Nanobody design against a bacterial YtxH domain-containing protein

Target sequence: MSTLDAYKDKLKAKYDQFTAQVREAGADARIESNSKYSDFQDKKNDFETAWNDFLNSSEDKGEEMKARAEAKYKEMEAKWHEMKSEM

Starting nanobody, numbered sequentially along the chain: QVQLVESGGGSVQPGGSLRLSCVVSGYTFSFLAMGWFRQVPGKGLEWVSGIGSGGRNTYYADSVKGRFTISQDNAKNTVYLQMNSLKPEDTAMYYCAAGFFLSRYPSQYQYWGKGTQVTVSS

Predicted complex (target, then binder):
């Protein structure tokens, strides 16, 4: 396992706590009726794109891709809190 | 309880086509990102294709790009892998996987099917 791969694995673990909370909400089909659901899904897909770009990045582009992924994570997290407050 | 059940595997000659299906139960389907992985005995899992939550983004491994198409039917809680122009090197056990974020890495997927065998030989 390369040093970059080990670092990427550690970052995956960092985000697991948030995903556990989101996962629990997805067990309730009523989440699809929330007025913010589509907006949250858009931000989730934006993060998924940036995250996969980071995971596939070379070492020399890793910090740029990480920063982009972190920015998208914060946007997704903000939208999640908006949606959760209406639940 | 989340369950993934693959189907559609079989034997075909080179140049043939197969469509794999994976039916998901026990969760809000549109909330899941789905992936297809494959494995030849004695080797590790190889990522094949993925589709983002709600069917919004699709991705393919270079080895299958242009030949395989991932899609889904949200009403049927089903993800598909259409496999065209099949080659002997596509022979493998194919697994569908579900997680909360689209990824090329198996460790990002929490739920896995038991697999369906695809064999391409003359």
């Amino acid at each position: 396992m390369s040093t970059l791969d080990a670092y990427k694995d550690k970052l995956k673990a960092k985000y697991d706590q948030f995903t556990a909370q989101v996962r629990e909400a997805g067990a309730d089909a009523r989440i699809e009726s929330n007025s913010k659901y589509s907006d949250f899904q858009d931000k989730k897909n934006d993060f998924e794109t940036a995250w996969n770009d980071f995971l596939n990045s070379s070492e020399d582009k890793g910090e740029e891709m990480k920063a982009r992924a972190e920015a998208k994570y914060k946007e997704m997290e903000a939208k999640w809190h908006e949606m959760k407050s209406e639940m | 309880q989340v369950q993934l059940v693959e189907s559609g595997g079989g034997s075909v000659q080179p140049g043939g086509s197969l469509r794999l299906s994976c039916v998901v139960s026990g969760y809000t389907f549109s909330f899941l990102a789905m992936g297809w992985f494959r494995q030849v005995p004695g080797k590790g899992l190889e990522w094949v294709s993925g589709i983002g939550s709600g069917g919004r983004n699709t991705y393919y491994a270079d080895s299958v790009k242009g030949r395989f198409t991932i899609s889904q039917d949200n009403a049927k809680n089903t993800v598909y892998l259409q496999m065209n122009s099949l080659k002997p090197e596509d022979t493998a056990m194919y697994y569908c996987a579900a997680g909360f974020f689209l990824s090329r890495y198996p460790s990002q997927y929490q739920y896995w099917g038991k697999g369906t065998q695809v064999t391409v030989s003359s």

All structures and outcomes here are computed predictions, and none has been tested by experiment.

Design 1. In the binder's CDR3, F100 rests against target R23 and hydrogen-bonds through its backbone to target K44. How does the swap F100M compare with the parent sequence, the best design so far? Result: It ranks about the same and is not kept. M100 preserves both contacts and reaches target T19 and V22, while binder Y105 loses target K12. A flexible hydrophobic chain seems an adequate substitute for the ring.

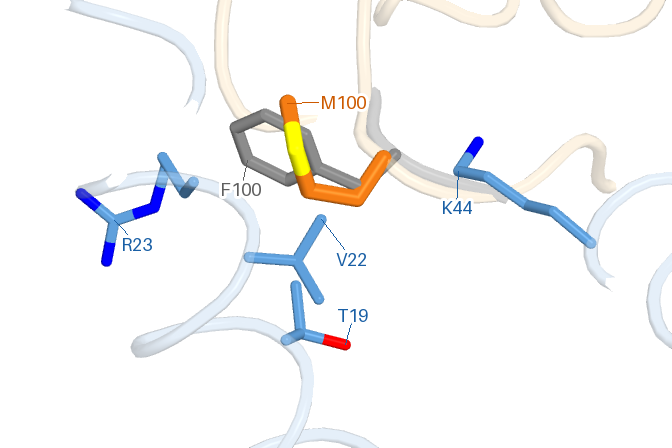
F100M beside target T19, V22, R23 and K44, with the old side chain gray, the new one orange and target residues blue. Here and below, any dashes link polar atoms that lie close in one sampled model; the text goes by what most predictions agree on, which may be fewer bonds.

Design 2. Binder R56 in CDR2 forms a salt bridge with target D42 and touches N45, while binder F101 in CDR3 lies against target K44, F47 and M76. What follows from R56L with F101M? Result: The ranking is essentially unchanged, and the parent stays. L56 only grazes target N45, M101 meets target Y15, F47 and E48, and binder L102 loses its backbone bond to E48. The salt bridge appears dispensable, though one swap could be offsetting the other.

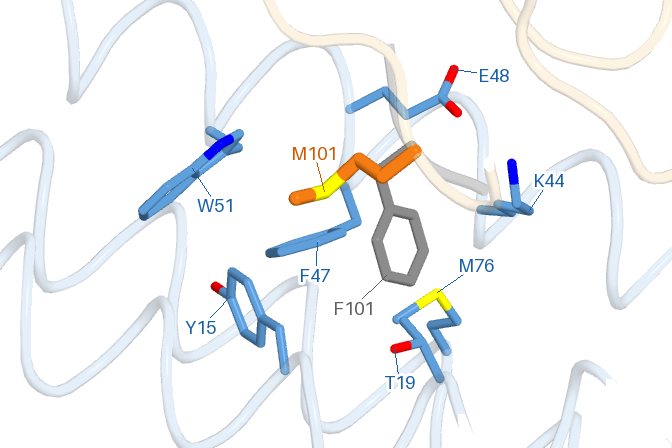
F101M with target Y15, T19, K44, F47, E48, W51 and M76.

Design 3. Binder S103 in CDR3 just brushes target N52 and L55. What does S103K do? Result: This design ranks worse. The lysine reaches target Y15 and W51, but binder Y105 loses target K12 and L55, and binder Q108 also loses K12. The long, charged chain may displace its neighbours in the loop.

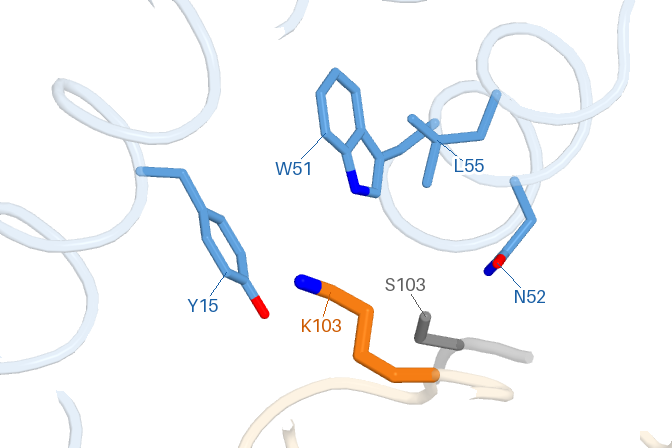
S103K with target Y15, W51, N52 and L55.

Design 4. Binder R104, also in CDR3, makes only glancing contact with target N52 and N56. How does R104G fare? Result: It ranks level with the parent and is not adopted. The glycine has no lasting contact with the target, and binder Y105 loses target K12. The arginine probably contributes little in this parent.

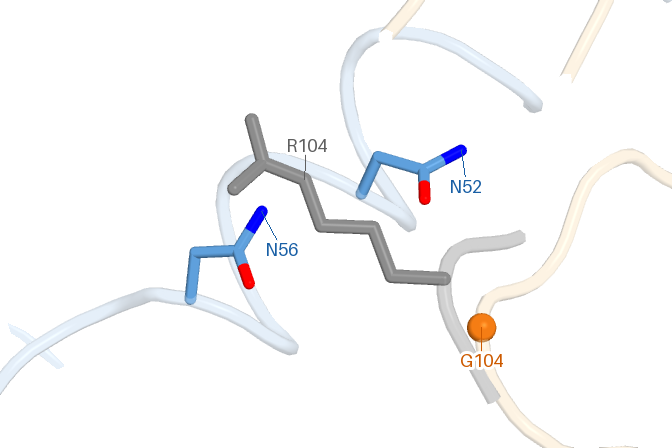
R104G with target N52 and N56.

Design 5. Binder Y27 in CDR1 lies along target R23, G26 and A27 and hydrogen-bonds to the R23 backbone. Binder Q108 in CDR3 touches target K12. Where does Y27R with Q108K rank? Result: Far worse, with no reliable placement of the nanobody on the target. Both swaps put a positive charge near a positive target residue, so repulsion is plausible, but their effects cannot be separated.

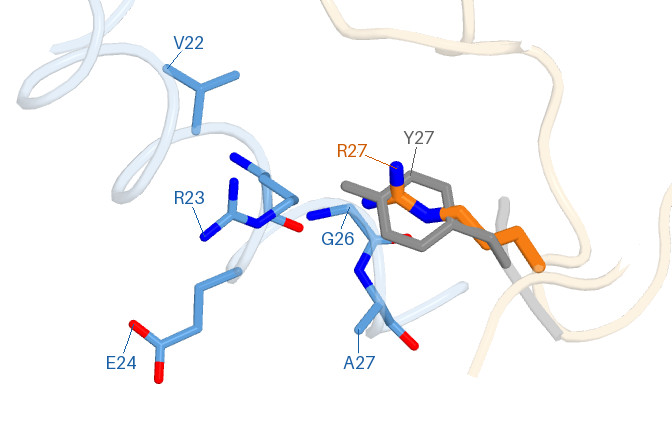
Y27R overlaid on the parent's pose, with target V22, R23, E24, G26 and A27.

Design 6. Binder F29 in CDR1 has no consistent target contact, and binder Q108 sits against target K12. What happens with F29V and Q108D? Result: The pair ranks far worse, and the predicted pose becomes uncertain. Aspartate might be expected to suit K12, yet no such pairing can be established. Valine may leave CDR1 poorly supported from within, or position 108 may disfavor a charge.

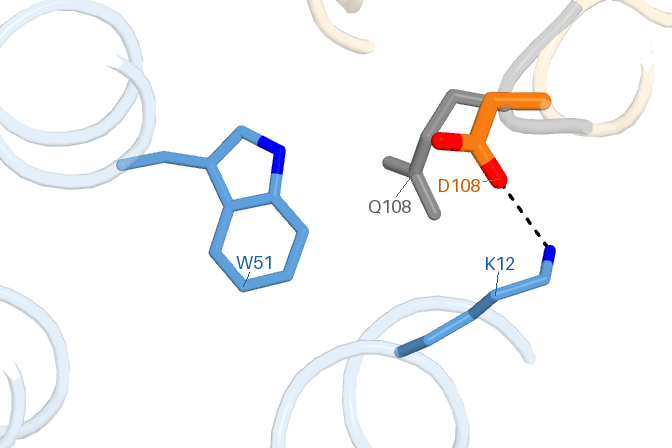
Q108D with target K12 and W51.

Design 7. In CDR3, binder F101 contacts target K44, F47 and M76, and binder Y105 contacts target K12 and L55. How do F101D and Y105I perform together? Result: They rank far worse and yield no trustworthy complex. Two aromatic rings are gone, and a charge beside the hydrophobic F47 and M76 would probably be costly, although neither swap is tested alone.

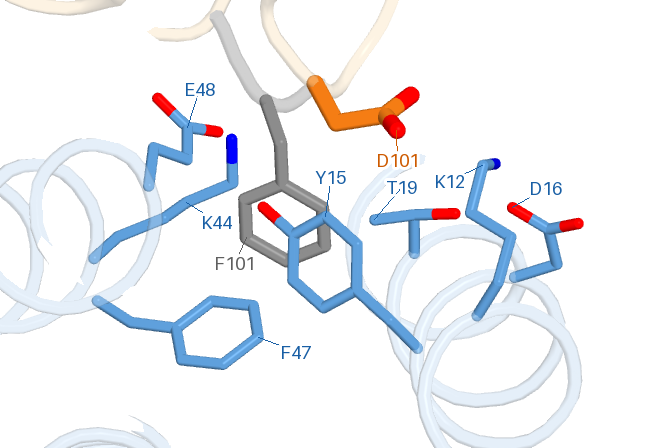
F101D with target K12, Y15, D16, T19, K44, F47 and E48.

Design 8. Binder F100 touches target R23 and bonds through its backbone to K44, while binder Q108 touches target K12. What comes of combining F100M with Q108Y? Result: The design ranks better and becomes the parent sequence. M100 behaves as in design 1, and Y108 spreads across target K12, Y15 and W51. Binder T28 gains packing against target G26 and binder R104 bonds to target N56, while binder Y105 loses K12. Since F100M alone changes little, the gain points to the tyrosine, whose ring probably suits this aromatic patch.

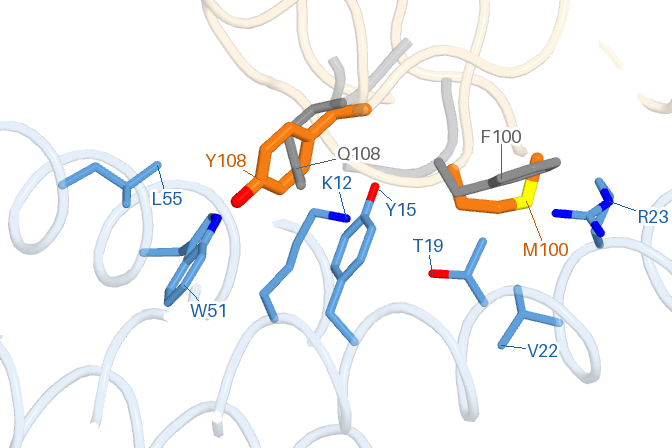
F100M and Q108Y with target K12, Y15, T19, V22, R23, W51 and L55.

Design 9. Binder S53 in CDR2 hydrogen-bonds to target K44 and, through its backbone, to N45. Binder Y108 covers target K12, Y15 and W51. What is the effect of S53F with Y108R? Result: The ranking is far worse, and no dependable pose emerges. Phenylalanine may be too bulky for the serine's polar site, while arginine trades a ring for a positive charge near K12. Either could be responsible.

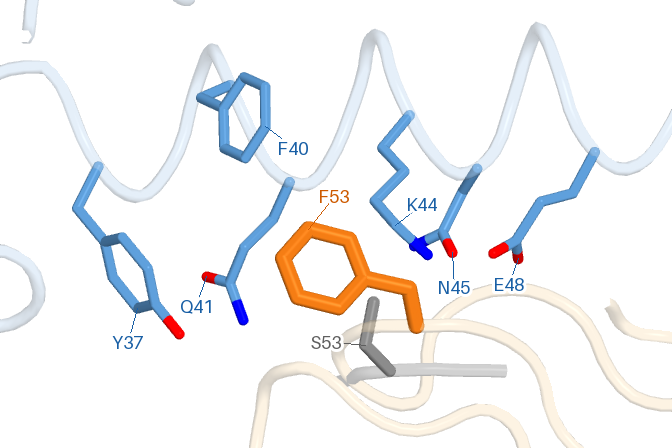
S53F with target Y37, F40, Q41, K44, N45 and E48.

Design 10. Binder F31 in CDR1 nestles among target V22, G26, I31, Y37 and F40, with a backbone bond to K44. How does F31S compare? Result: It ranks worse. Serine hydrogen-bonds to target Y37 but gives up the hydrophobic contacts, and binder T28 loses its backbone-to-backbone bond and packing with target G26. Gains from binder R56 to target D42 and binder Y59 to target T49 do not compensate. The pocket likely needs nonpolar filling.

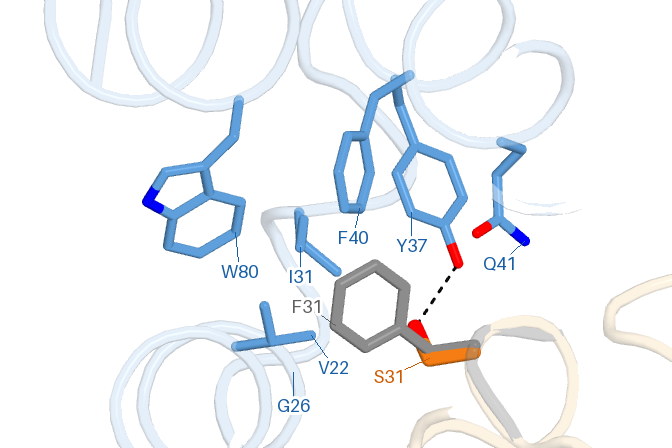
F31S with target V22, G26, I31, Y37, F40, Q41 and W80.

Design 11. Binder T28 in CDR1 hydrogen-bonds to the backbone of target G26 and touches G26 and E32. Binder M100 lies against target T19, V22 and R23. What do T28R and M100I bring? Result: Together they rank worse. I100 keeps the methionine's contacts. R28 gains a salt bridge with target E32 and a bond to the D28 backbone, but loses the backbone-to-backbone bond with G26. Binder R56 shifts from target D46 to D42. Losing the close fit at G26 may matter, though the isoleucine cannot be ruled out.

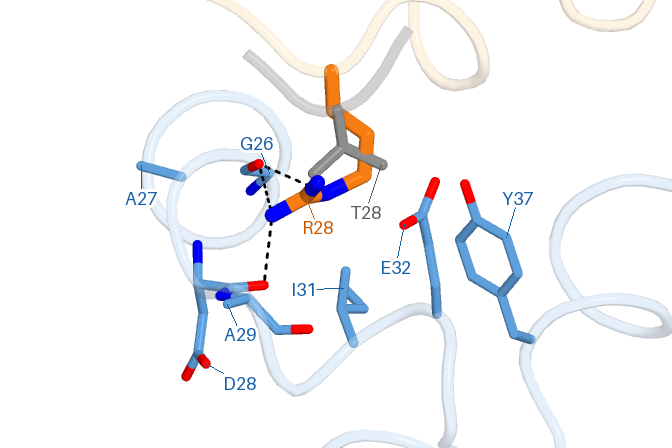
T28R with target G26, A27, D28, A29, I31, E32 and Y37.

Design 12. Binder F31 occupies the pocket formed by target V22, G26, I31, Y37 and F40. What happens with F31H? Result: The design ranks far worse. Histidine hydrogen-bonds to target Y37 and the G26 backbone but leaves V22, I31 and F40. Binder T28 loses part of its hold on G26, and binder S30 loses its bond to Y37. Polarity again seems unwelcome, though the contacts do not explain why histidine fares so poorly beside serine.

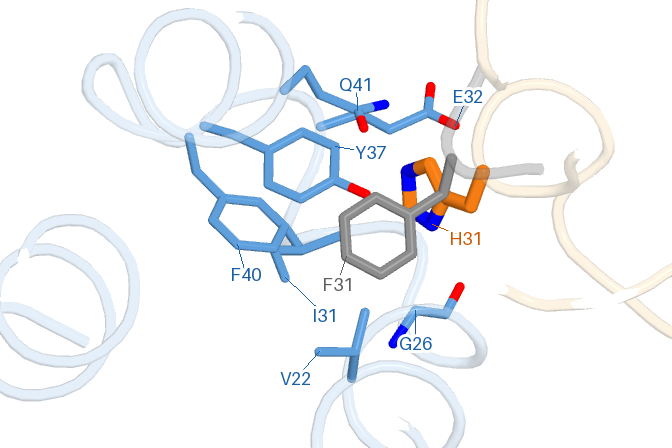
F31H with target V22, G26, I31, E32, Y37, F40 and Q41.

Design 13. Binder F31 sits in that same pocket, and binder F101 now contacts target Y15, F18, T19, K44, F47, E48 and M76. How does F31L with F101Y rank? Result: Better, and both swaps enter the parent sequence. L31 touches target V22 and K44, with backbone bonds to Y37 and K44. Y101 keeps much of the old packing and adds a hydrogen bond to target T19. Leucine preserves a nonpolar filling and tyrosine offers a hydroxyl, but the credit cannot be divided.

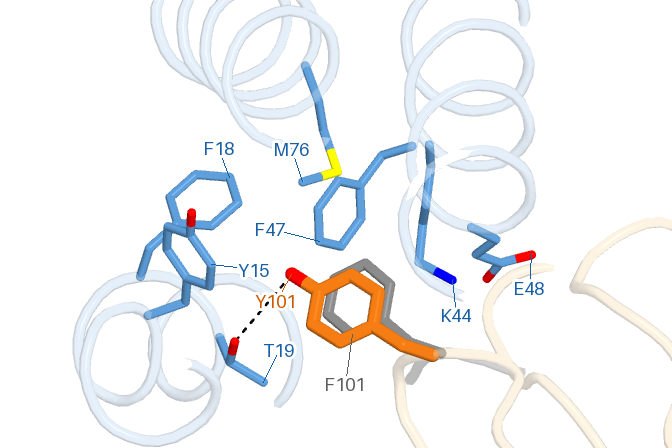
F101Y with target Y15, F18, T19, K44, F47, E48 and M76.

Design 14. Binder S53 hydrogen-bonds to target K44 and N45. What does the extra methyl group of S53T do? Result: This design ranks better and takes over as the parent. T53 retains those bonds, adds side-chain and backbone bonds to target E48, and fits against Q41 and K44. Binder L31 gains target F40. Binder Y101 moves its hydrogen bond from target T19 to D16, gaining Y15 and losing K44 and M76. The methyl probably fills spare room while leaving the hydroxyl available.

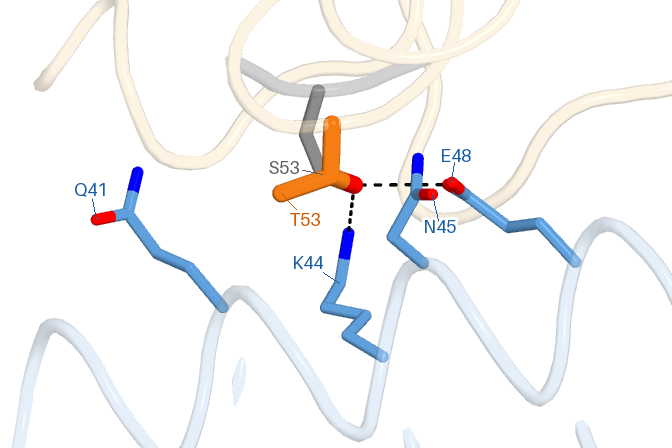
S53T with target Q41, K44, N45 and E48.

Design 15. Binder Y27 lies along target R23, G26 and A27 and bonds to the R23 backbone. Binder G52 in CDR2 skims target N45 and E48. What follows from Y27W with G52R? Result: They rank far worse, leaving the nanobody's position unresolved. Tryptophan lacks the tyrosine hydroxyl, and arginine may crowd the space beside binder T53. The cause could lie at either site.

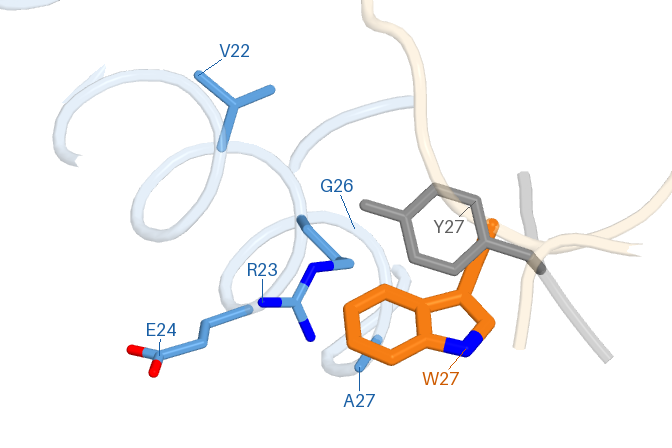
Y27W with target V22, R23, E24, G26 and A27.

Design 16. Binder S30 in CDR1 hydrogen-bonds to target E32 and Y37 and, by its backbone, to Q41. Binder L102 in CDR3 rests against target E48, with backbone bonds to E48 and N52. How do S30G and L102E fare? Result: This pair ranks far worse. G30 keeps only the Q41 bond, and E102 merely grazes N52. Binder L31 and Y101 also lose contacts. The missing hydroxyl and repulsion between binder E102 and target E48 are both plausible causes.

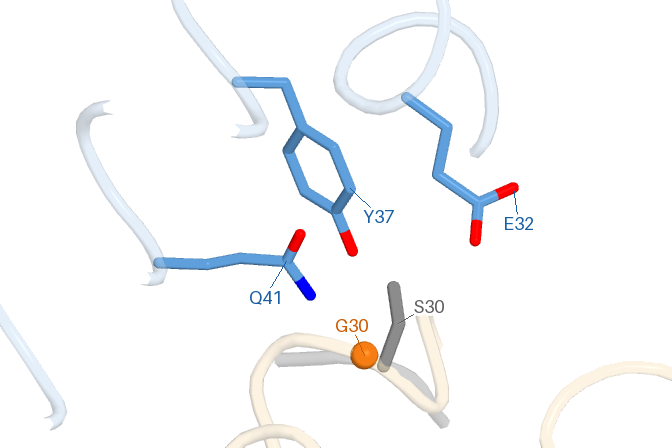
S30G with target E32, Y37 and Q41.

Design 17. Binder Y27 bonds to the backbone of target R23, and binder Y111 in CDR3 leans against the same residue. Where does Y27W with Y111E rank? Result: It ranks far worse than the parent. W27 still touches target R23, G26 and A27 but loses the hydrogen bond, while E111 forms a salt bridge with R23. That bridge apparently cannot replace what the tyrosines supply. Both designs containing Y27W fare poorly, but neither isolates it.

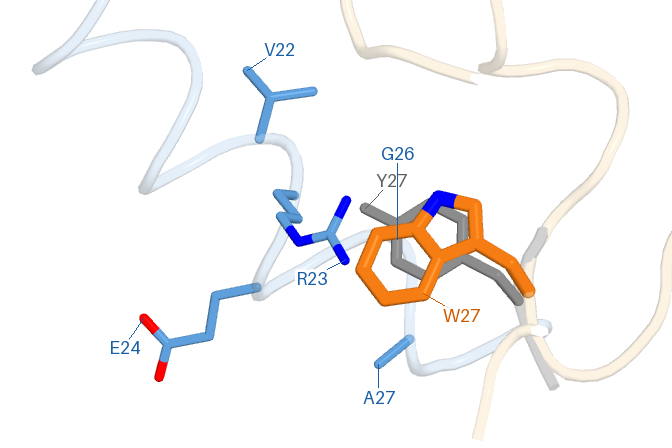
Y27W with target V22, R23, E24, G26 and A27.

The best overall is design 14, which carries F31L, S53T, F100M, F101Y and Q108Y. It ranks far better than the starting nanobody, and its interface is predicted with confidence.

Final sequence: QVQLVESGGGSVQPGGSLRLSCVVSGYTFSLLAMGWFRQVPGKGLEWVSGIGTGGRNTYYADSVKGRFTISQDNAKNTVYLQMNSLKPEDTAMYYCAAGMYLSRYPSYYQYWGKGTQVTVSS

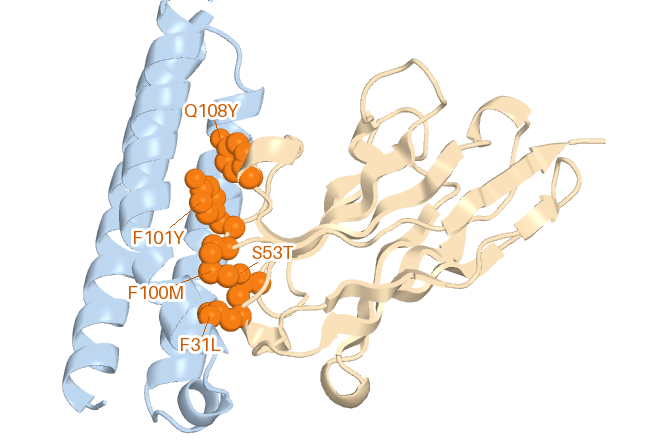
The whole final complex, with the target pale blue, the binder pale orange and side chains that differ from the start as orange spheres.

The predictions favor a binder that covers this target's nonpolar patches while keeping close hydrogen bonds. In CDR1, position 31 wants a hydrophobic side chain, leucine or phenylalanine, near target V22 and F40. Binder Y27, T28 and S30 bond to target R23, G26, E32 and Y37 and appear worth keeping, although they are changed only in paired swaps. In CDR2, the small, hydroxyl-bearing T53 suits target Q41, K44, N45 and E48.

In CDR3, the predictions favor methionine or phenylalanine at 100 beside target R23, tyrosine at 101 near target Y15, D16 and F47, and tyrosine at 108 against target K12 and W51. Binder L102 holds its backbone against target E48 and N52.

The clearest things to avoid are serine or histidine at binder position 31 and lysine at 103. Paired swaps also cast doubt on bulk at 52 or 53, tryptophan at 27, and charges at 27, 28, 101, 102, 108 or 111. Although the target is rich in charged residues, the designs that add a salt bridge through a new side chain rank worse.